The starting design is a 67-residue helical minibinder modelled against a response regulator receiver domain-containing protein from Pedobacter. All structures and binding effects here are computed, not measured, and may be mistaken.

The target: MIAEKKTNKFRLSRILAVEDDKDLAEIIQEVFDQSGYQSLILRRSEDIIDQMFDFKPDLVLLDYLLPGINGGELCGQIKRHQAFSKIPVIIYSAYPKVLTSLGDYGCDLFLPKPFDLDELAKHIETLLLKKEHSTLLH

The starting design: SFAREIAEVDRIGDQPLSPWERIKYKYMVYSLLKMVAEWEELGGISPELRREILAYQDRFKAALNAQ

This is the structural model for those sequences.
Amino acid sequence: MIAEKKTNKFRLSRILAVEDDKDLAEIIQEVFDQSGYQSLILRRSEDIIDQMFDFKPDLVLLDYLLPGINGGELCGQIKRHQAFSKIPVIIYSAYPKVLTSLGDYGCDLFLPKPFDLDELAKHIETLLLKKEHSTLLH
Amino acid sequence: SFAREIAEVDRIGDQPLSPWERIKYKYMVYSLLKMVAEWEELGGISPELRREILAYQDRFKAALNAQ
Repeated sequence: MIAEKKTNKFRLSRILAVEDDKDLAEIIQEVFDQSGYQSLILRRSEDIIDQMFDFKPDLVLLDYLLPGINGGELCGQIKRHQAFSKIPVIIYSAYPKVLTSLGDYGCDLFLPKPFDLDELAKHIETLLLKKEHSTLLH
Repeated sequence: SFAREIAEVDRIGDQPLSPWERIKYKYMVYSLLKMVAEWEELGGISPELRREILAYQDRFKAALNAQ
């Protein structure tokens, strides 16, 4: 059982998530911990750019339906900001029809709930690999 | 009917699970409870099915707590 992944290239990667459901947030925290990521999970965010500067995430994971500012708008804030526009953003939601009617927020991946946790873990690794290539422009 | 989901929860509750399997089990139970709550909120289920779903709800919670 070498699944603890001491050789996981992305173990020190930092993930910021916004999820207002306490039970799902706890499950997502366990996914990040088991995968070896450093993470910060917020229940809501009003100015995610402040958290981007403070935490410096390599990837952002957003529930669409949040109190206050929704995940689509938070994604838009990240993608419009010159310093963070290349940070990969995943949005997930139980309401796919609403997302298609609200247009394109520029996220790198959209996942309908319920999603497969093995597939989520794989998508995070794939997007971190793409992000690593892009950030070398700095 | 939730008979397959109930049987899987009962089966898992008796077996040792890896850390990753425990997380997936928690997510499966969370997802089923959310689906039941959404069906109830929409009011689109028959009274028979509603009673069946409510009867299984506490069983799911008990199985999760037994882990």

The binder lays its second helix across a hydrophobic patch rimmed with acids. Its Tyr27 sits among target Leu24, Ile27, Pro114, Phe115 and Leu117, hydrogen-bonding to the Phe115 backbone. Binder Trp20 and Ile23 cover target Val31 and Gln34. Binder Lys24, Lys26 and Lys34 form salt bridges with target Asp118, Glu30 and Asp21 respectively, while binder Trp20 hydrogen-bonds to that Asp118 and binder Tyr30 to that Asp21. Every substitution is made in the binder, on the running best.

Is p.Asp10Glu with p.Gln15Arg an improvement over the starting design? No, it is predicted to be on par. Neither position, in the first helix and the following loop, touches the target steadily before or after. The starting design stays.

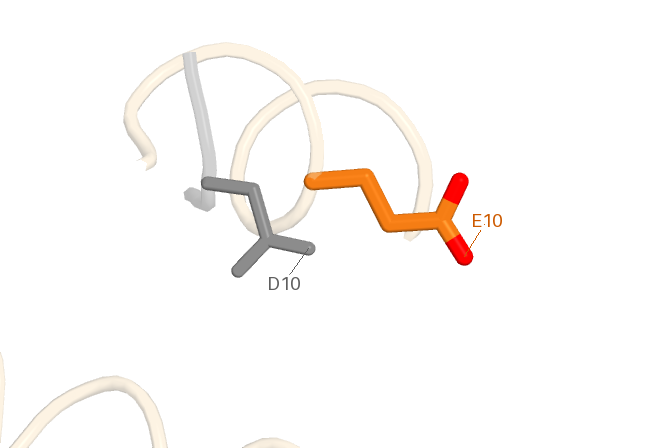
The p.Asp10Glu site, old binder overlaid on the new pose, with no target residue in range; close-ups show old side chains gray, new ones orange and target residues blue. Only one of the repeated predictions is pictured each time, with dashes for its possible hydrogen bonds; a bond that most other predictions lack is treated as absent in the text.

Would p.Ile23Tyr hurt the binder's grip? Yes, predicted binding weakens greatly. Isoleucine fits against target Glu30, Val31 and Gln34, whereas the tyrosine variant finds no reliable placement. The ring may be too bulky there.

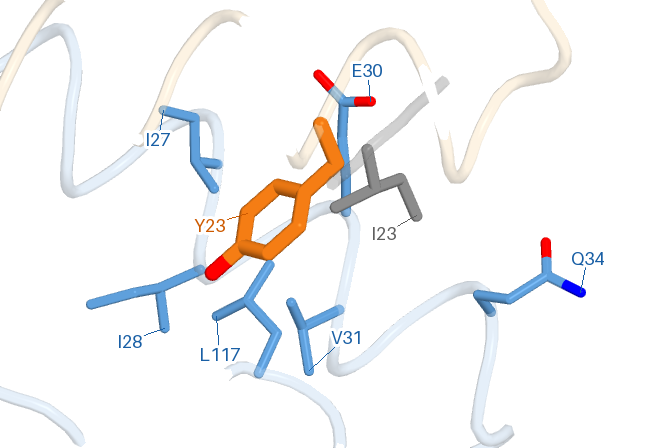
The p.Ile23Tyr variant overlaid on the earlier pose, near target Glu30, Val31 and Gln34.

What's the verdict on p.Ile23Ala? Very unfavourable in the prediction, again without a dependable pose. Alanine presumably leaves empty the space that isoleucine fills. With larger and smaller both faring badly, the site seems to need a close fit.

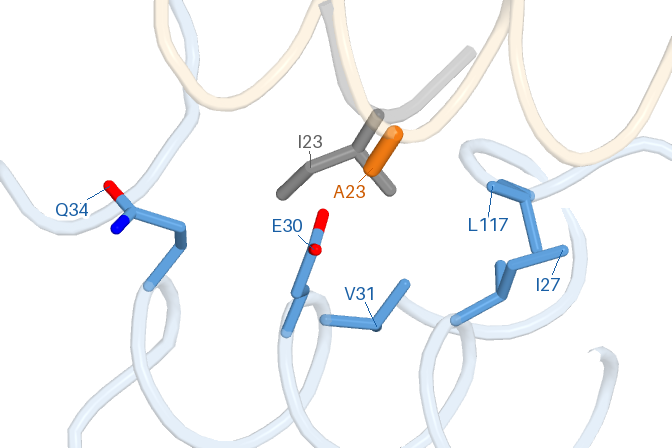
The p.Ile23Ala site with target Glu30, Val31 and Gln34.

If the running best acquires p.Pro19Asn, which way does predicted binding move? Probably nowhere. Proline, at the start of the second helix, only grazes target Gln34; asparagine hydrogen-bonds to it. Binder Arg22 and Lys26 gain salt bridges to target Glu30 and Glu26, but binder Ile23 leaves target Val31. Gains and losses may cancel, and the substitution is dropped.

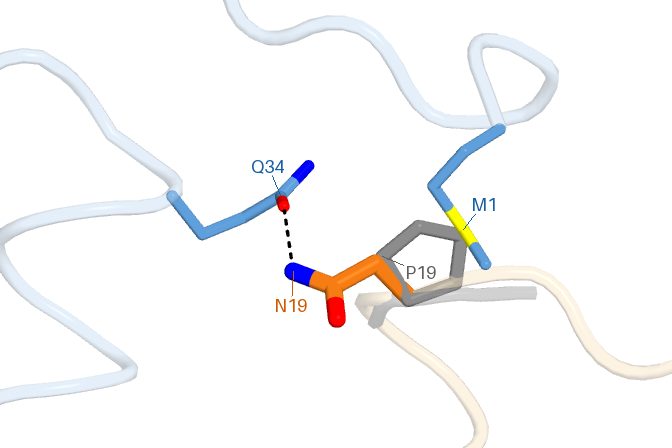
The p.Pro19Asn site with target Met1 and Gln34.

Is p.Gln57Tyr with p.Ala63Phe an upgrade or a downgrade? A predicted upgrade, and the pair joins the running best. Both lie in the third helix, without steady target contact before or after, but neighbouring binder Tyr56 now rests on target Pro114. The added rings may settle that helix, though neither can be credited alone.

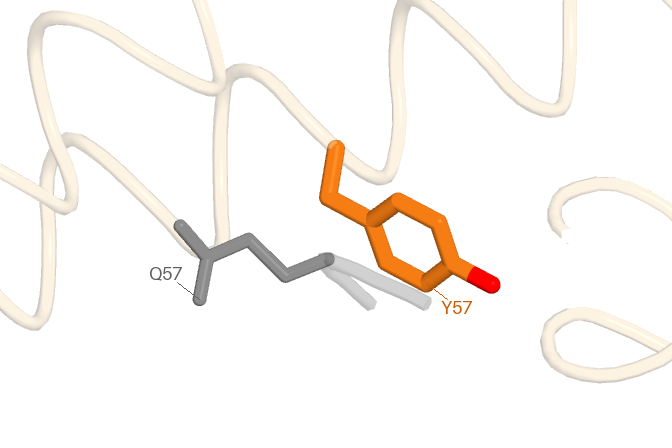
The p.Gln57Tyr site, old binder overlaid on the new pose, with no target residue in range.

Does p.Glu21Gln with p.Ser31Glu improve on the running best? No, it is a predicted step backward. Binder position 21 stays clear of the target, while Glu31 presses against target Pro114, which serine only brushed. Binder Tyr56 loses that proline, so the glutamate may displace a better hydrophobic partner.

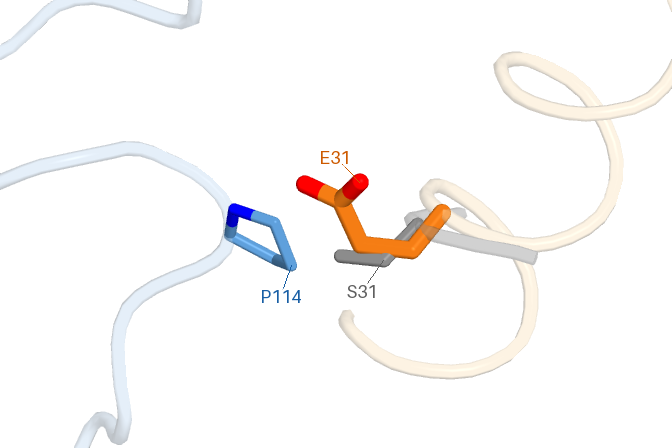
The p.Ser31Glu site with target Pro114.

Would p.Ser18Leu loosen the grip? Yes, it is expected to. Neither residue at this loop position holds the target. Binder Trp20 gains target Gln34, but binder Tyr56 leaves target Pro114. Serine can cap the start of a helix and leucine cannot, which might matter here.

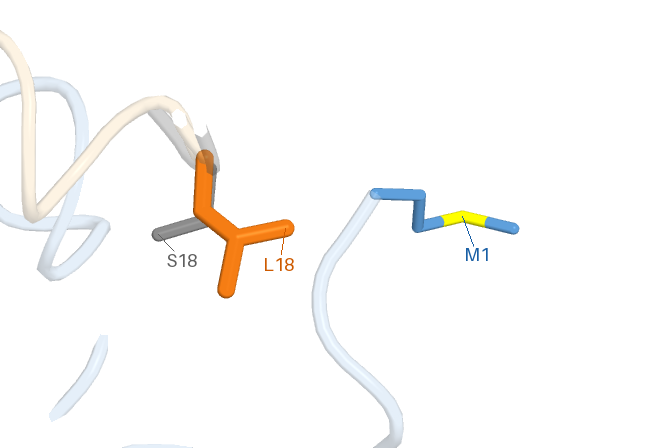
The p.Ser18Leu site with target Met1.

What's the verdict on p.Lys24Arg? Unfavourable, with weaker predicted binding. Arginine keeps the salt bridge to target Asp118 but gives up lysine's contact with target Leu117, and binder Tyr56 loses target Pro114. Positive charge alone is apparently insufficient; lysine's hydrocarbon stem seems useful too.

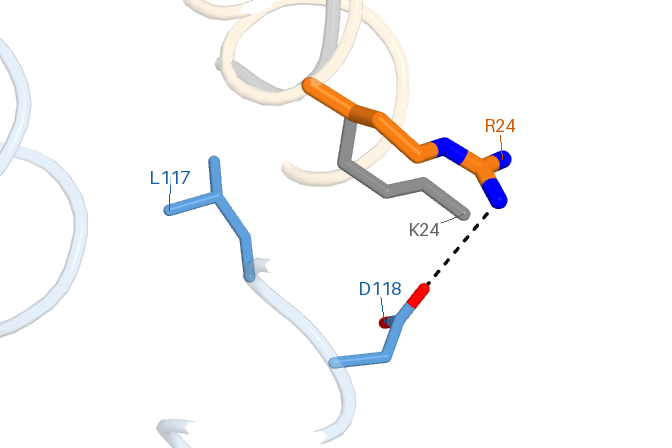
The p.Lys24Arg site with target Leu117 and Asp118.

Given p.Ser18His and p.Trp20Tyr, which way would binding go? Downward, the prediction says. Binder His18 gains a hydrogen bond to target Glu4, and Tyr20 turns toward the target's N-terminus, abandoning tryptophan's contacts with target Val31, Leu117 and Asp118. A probably mobile tail seems a poor exchange for the hydrophobic patch.

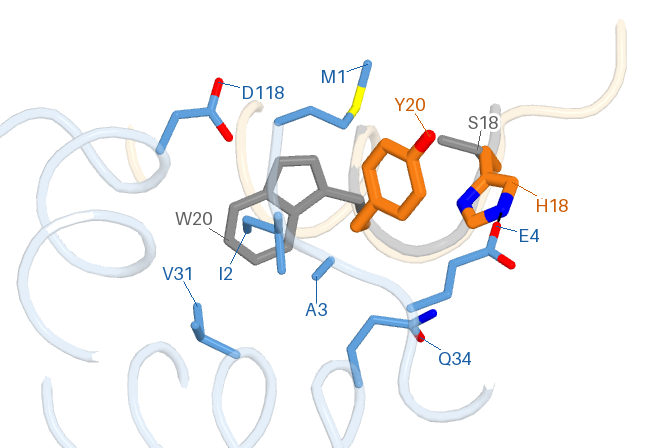
The p.Trp20Tyr and p.Ser18His sites with target Met1, Ile2, Glu4, Val31, Gln34 and Asp118.

Is p.Lys24Asn with p.Tyr30Met an upgrade or a downgrade? A large predicted downgrade. Asparagine hydrogen-bonds to the target's Leu117 backbone but cannot form the Asp118 salt bridge. Methionine still touches target Asp23 and Leu24, yet lacks tyrosine's hydroxyl for Asp21. The pose shifts and binder Lys26 loses its salt bridge, suggesting that these polar links hold the helix in register.

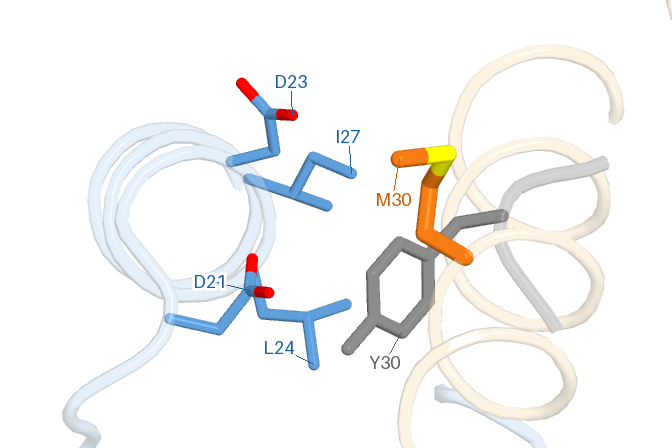
The p.Tyr30Met site with target Asp21, Asp23, Leu24 and Ile27.

Is p.Lys24Gly with p.Tyr27Trp an improvement? No, it is a long step backward in the prediction. Glycine forfeits the salt bridge to target Asp118 and hardly reaches Leu117. Tryptophan keeps the hydrogen bond to target Phe115 but trades Pro114 for Ile28. The binder shifts, and its Trp20 loses target Leu117 and Asp118. Either substitution could be responsible.

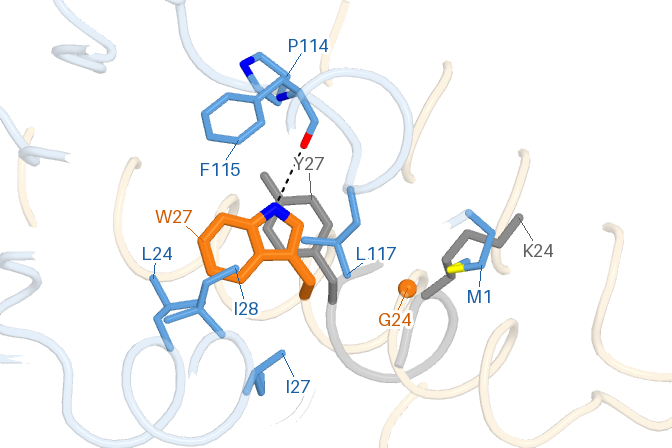
The p.Tyr27Trp and p.Lys24Gly sites with target Leu24, Ile27, Ile28, Pro114, Phe115 and Leu117.

Would p.Glu21Gly hurt the grip? Yes, modelled binding weakens. Neither residue steadily contacts the target, though binder Tyr56 again leaves target Pro114. Both replacements tried here remove a negative charge near the start of the helix, where it can be stabilising, and glycine adds flexibility; the cost may therefore be internal.

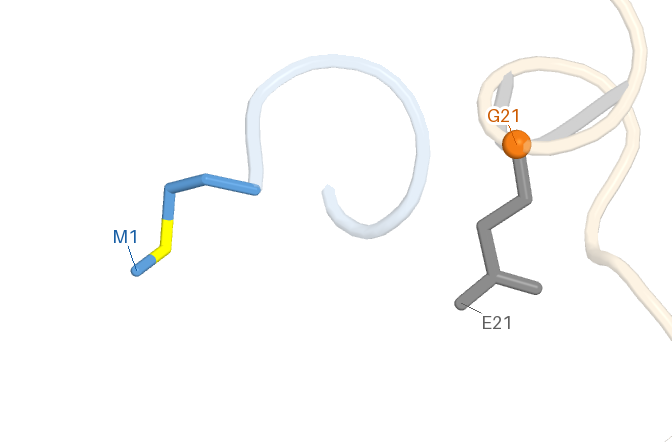
The p.Glu21Gly site with target Met1.

What's the verdict on p.Ser18Arg with p.Tyr27Lys? Strongly unfavourable for predicted binding, with no trustworthy pose. Binder Ser18 has no steady contact to lose, but Tyr27 fills the hydrophobic centre. Burying a charge among target Leu24, Phe115 and Leu117 is the likelier problem, although the pair is not separated.

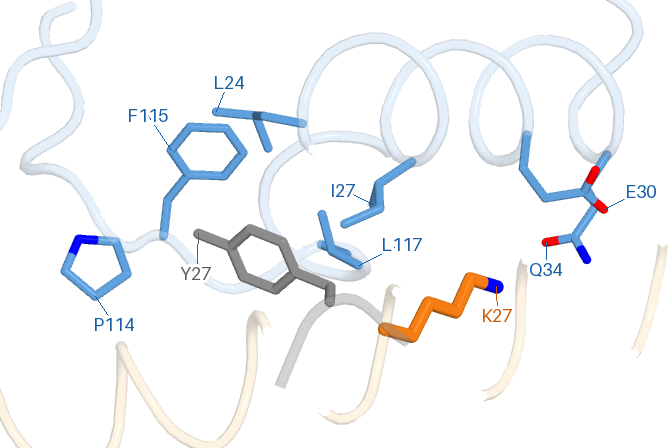
The p.Tyr27Lys site with target Leu24, Ile27, Pro114, Phe115 and Leu117.

Suppose the running best acquires p.Glu8Ile and p.Pro47Glu: where does predicted binding go? Upward, and both are carried forward. These first- and third-helix positions lack steady target contact before and after. Elsewhere, binder Trp20 gains target Gln34 and binder Met35 reaches target Pro114. An indirect effect through the fold is plausible, but the contacts do not establish it.

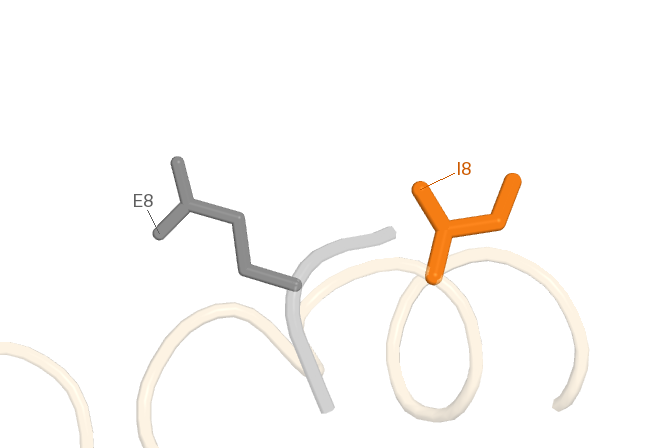
The p.Glu8Ile site, old binder overlaid on the new pose, with no target residue in range.

Is p.Ile23Val with p.Lys24Tyr an upgrade or a downgrade? A steep downgrade, as computed. The shorter valine touches target Ile27 and Glu30 but loses Val31 and Gln34. Tyrosine hydrogen-bonds to target Asp116 at the cost of the Asp118 salt bridge. New contacts between the binder's N-terminus and target Asp23 apparently cannot compensate.

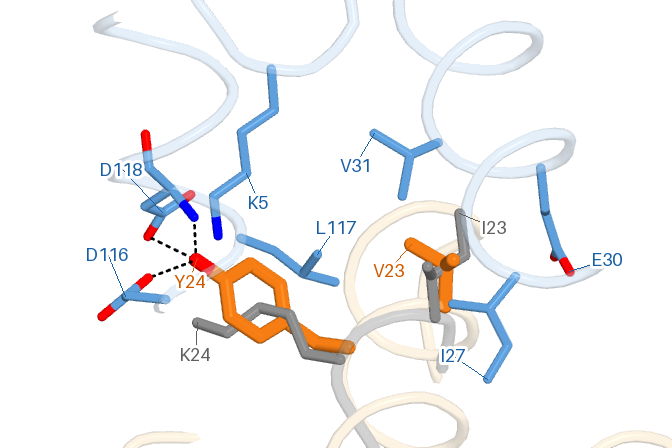
The p.Ile23Val and p.Lys24Tyr sites with target Ile27, Glu30, Val31, Asp116, Leu117 and Asp118.

Does p.Val29His improve on the running best? Yes, it is a predicted improvement and is kept. Although on the second helix, neither residue steadily touches the target. Binder Lys26 lies closer against target Glu30, while binder Ile23 and Met35 lose target Val31 and Pro114 respectively. These contacts do not explain the gain.

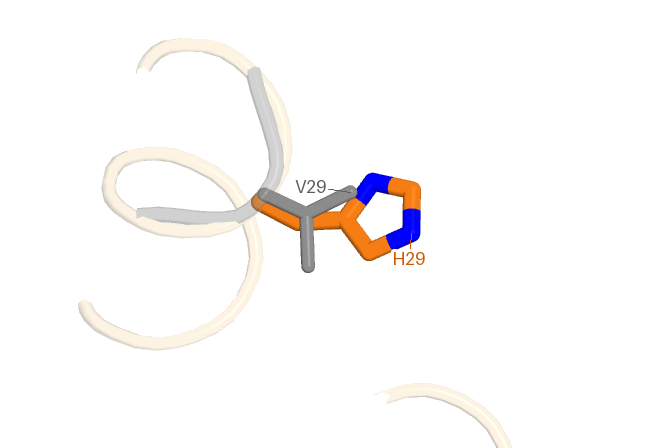
The p.Val29His site, with no target residue in range.

Would p.Tyr27Val hurt the grip? Yes, severely, according to the prediction. Valine retains target Ile27, Phe115 and Leu117 but loses Leu24, Pro114 and the backbone hydrogen bond. The pose shifts, pulling binder Trp20 off target Val31, Gln34 and Asp118. Being hydrophobic seems insufficient without tyrosine's reach and hydroxyl.

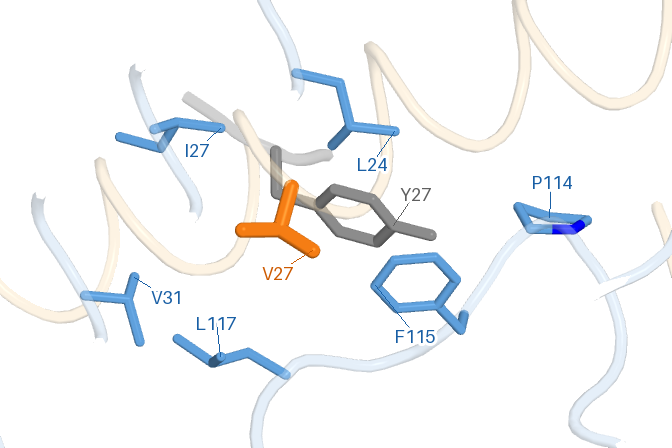
The p.Tyr27Val site with target Leu24, Ile27, Pro114, Phe115 and Leu117.

What's the verdict on p.Lys24Arg with p.Lys26Glu? Very unfavourable: predicted binding is far weaker and the placement uncertain. The arginine already fared worse alone, in an earlier background. The glutamate replaces a salt-bridge partner of target Glu30 with a like charge, probably adding repulsion.

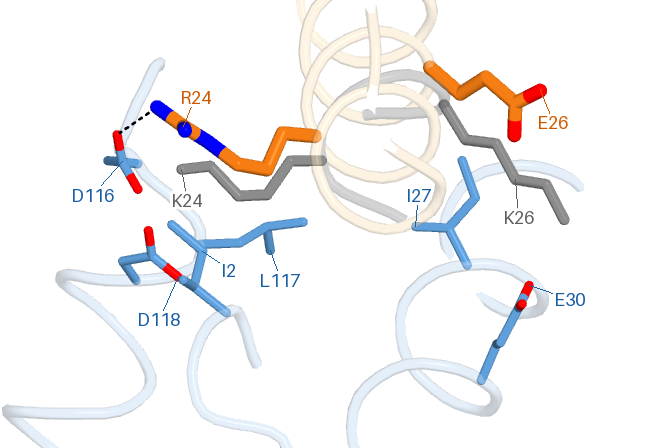
The p.Lys24Arg and p.Lys26Glu sites with target Ile27, Glu30, Leu117 and Asp118.

With p.Lys26Val, which way would binding move? Sharply downward in the prediction, with no convincing pose. Lysine lies along target Ile27 and pairs with Glu30, while valine is short and uncharged. Since no repulsion is introduced, losing lysine's reach and charge appears costly in itself.

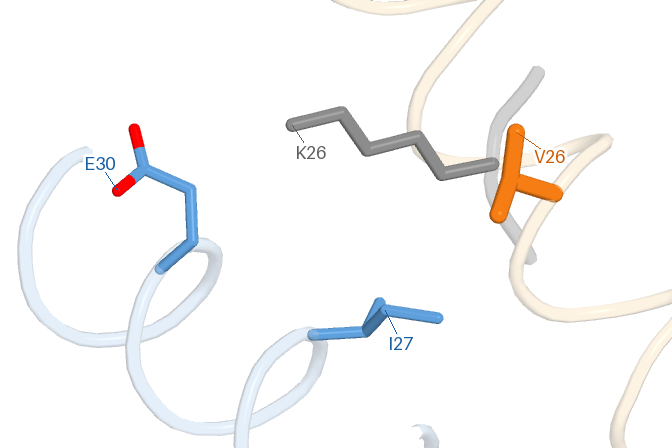
The p.Lys26Val site with target Ile27 and Glu30.

The best design overall carries p.Glu8Ile, p.Val29His, p.Pro47Glu, p.Gln57Tyr and p.Ala63Phe. It is predicted to bind far better than the start, with a confidently modelled interface, although none of these residues steadily touches the target.

Its sequence: SFAREIAIVDRIGDQPLSPWERIKYKYMHYSLLKMVAEWEELGGISEELRREILAYYDRFKAFLNAQ

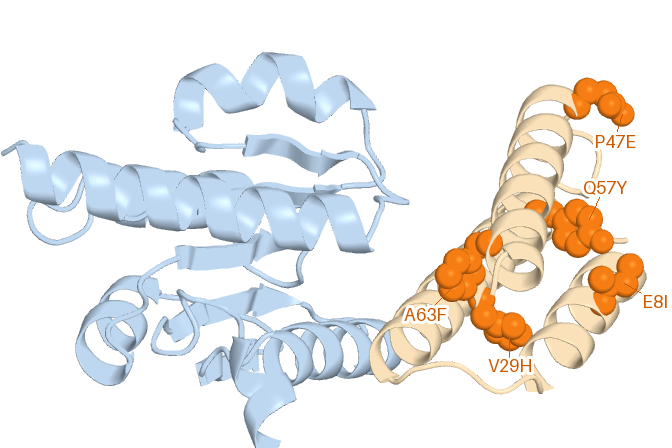
The final complex, target pale blue and binder pale orange, with side chains that differ from the start as orange spheres.

So what does this target want? The predictions favor binder Tyr27 at the hydrophobic centre, bonded to the target's Phe115 backbone, with a snug Ile23 nearby and Trp20 spanning target Val31, Leu117 and Asp118. Along the acidic rim they favor binder Lys24 and Lys26, whose stems cover hydrophobic residues while their charges meet target Asp118 and Glu30. Binder Tyr30 and Lys34 hold target Asp21, though the former is changed only in a pair and the latter never. Binder Tyr56 on target Pro114 accompanies the better designs.

The predictions argue against resizing binder position 23, shrinking or charging position 27, replacing Lys24 or Lys26, and disturbing Ser18 or Glu21. They favor preserving the contact face and seeking gains in the residues that support it.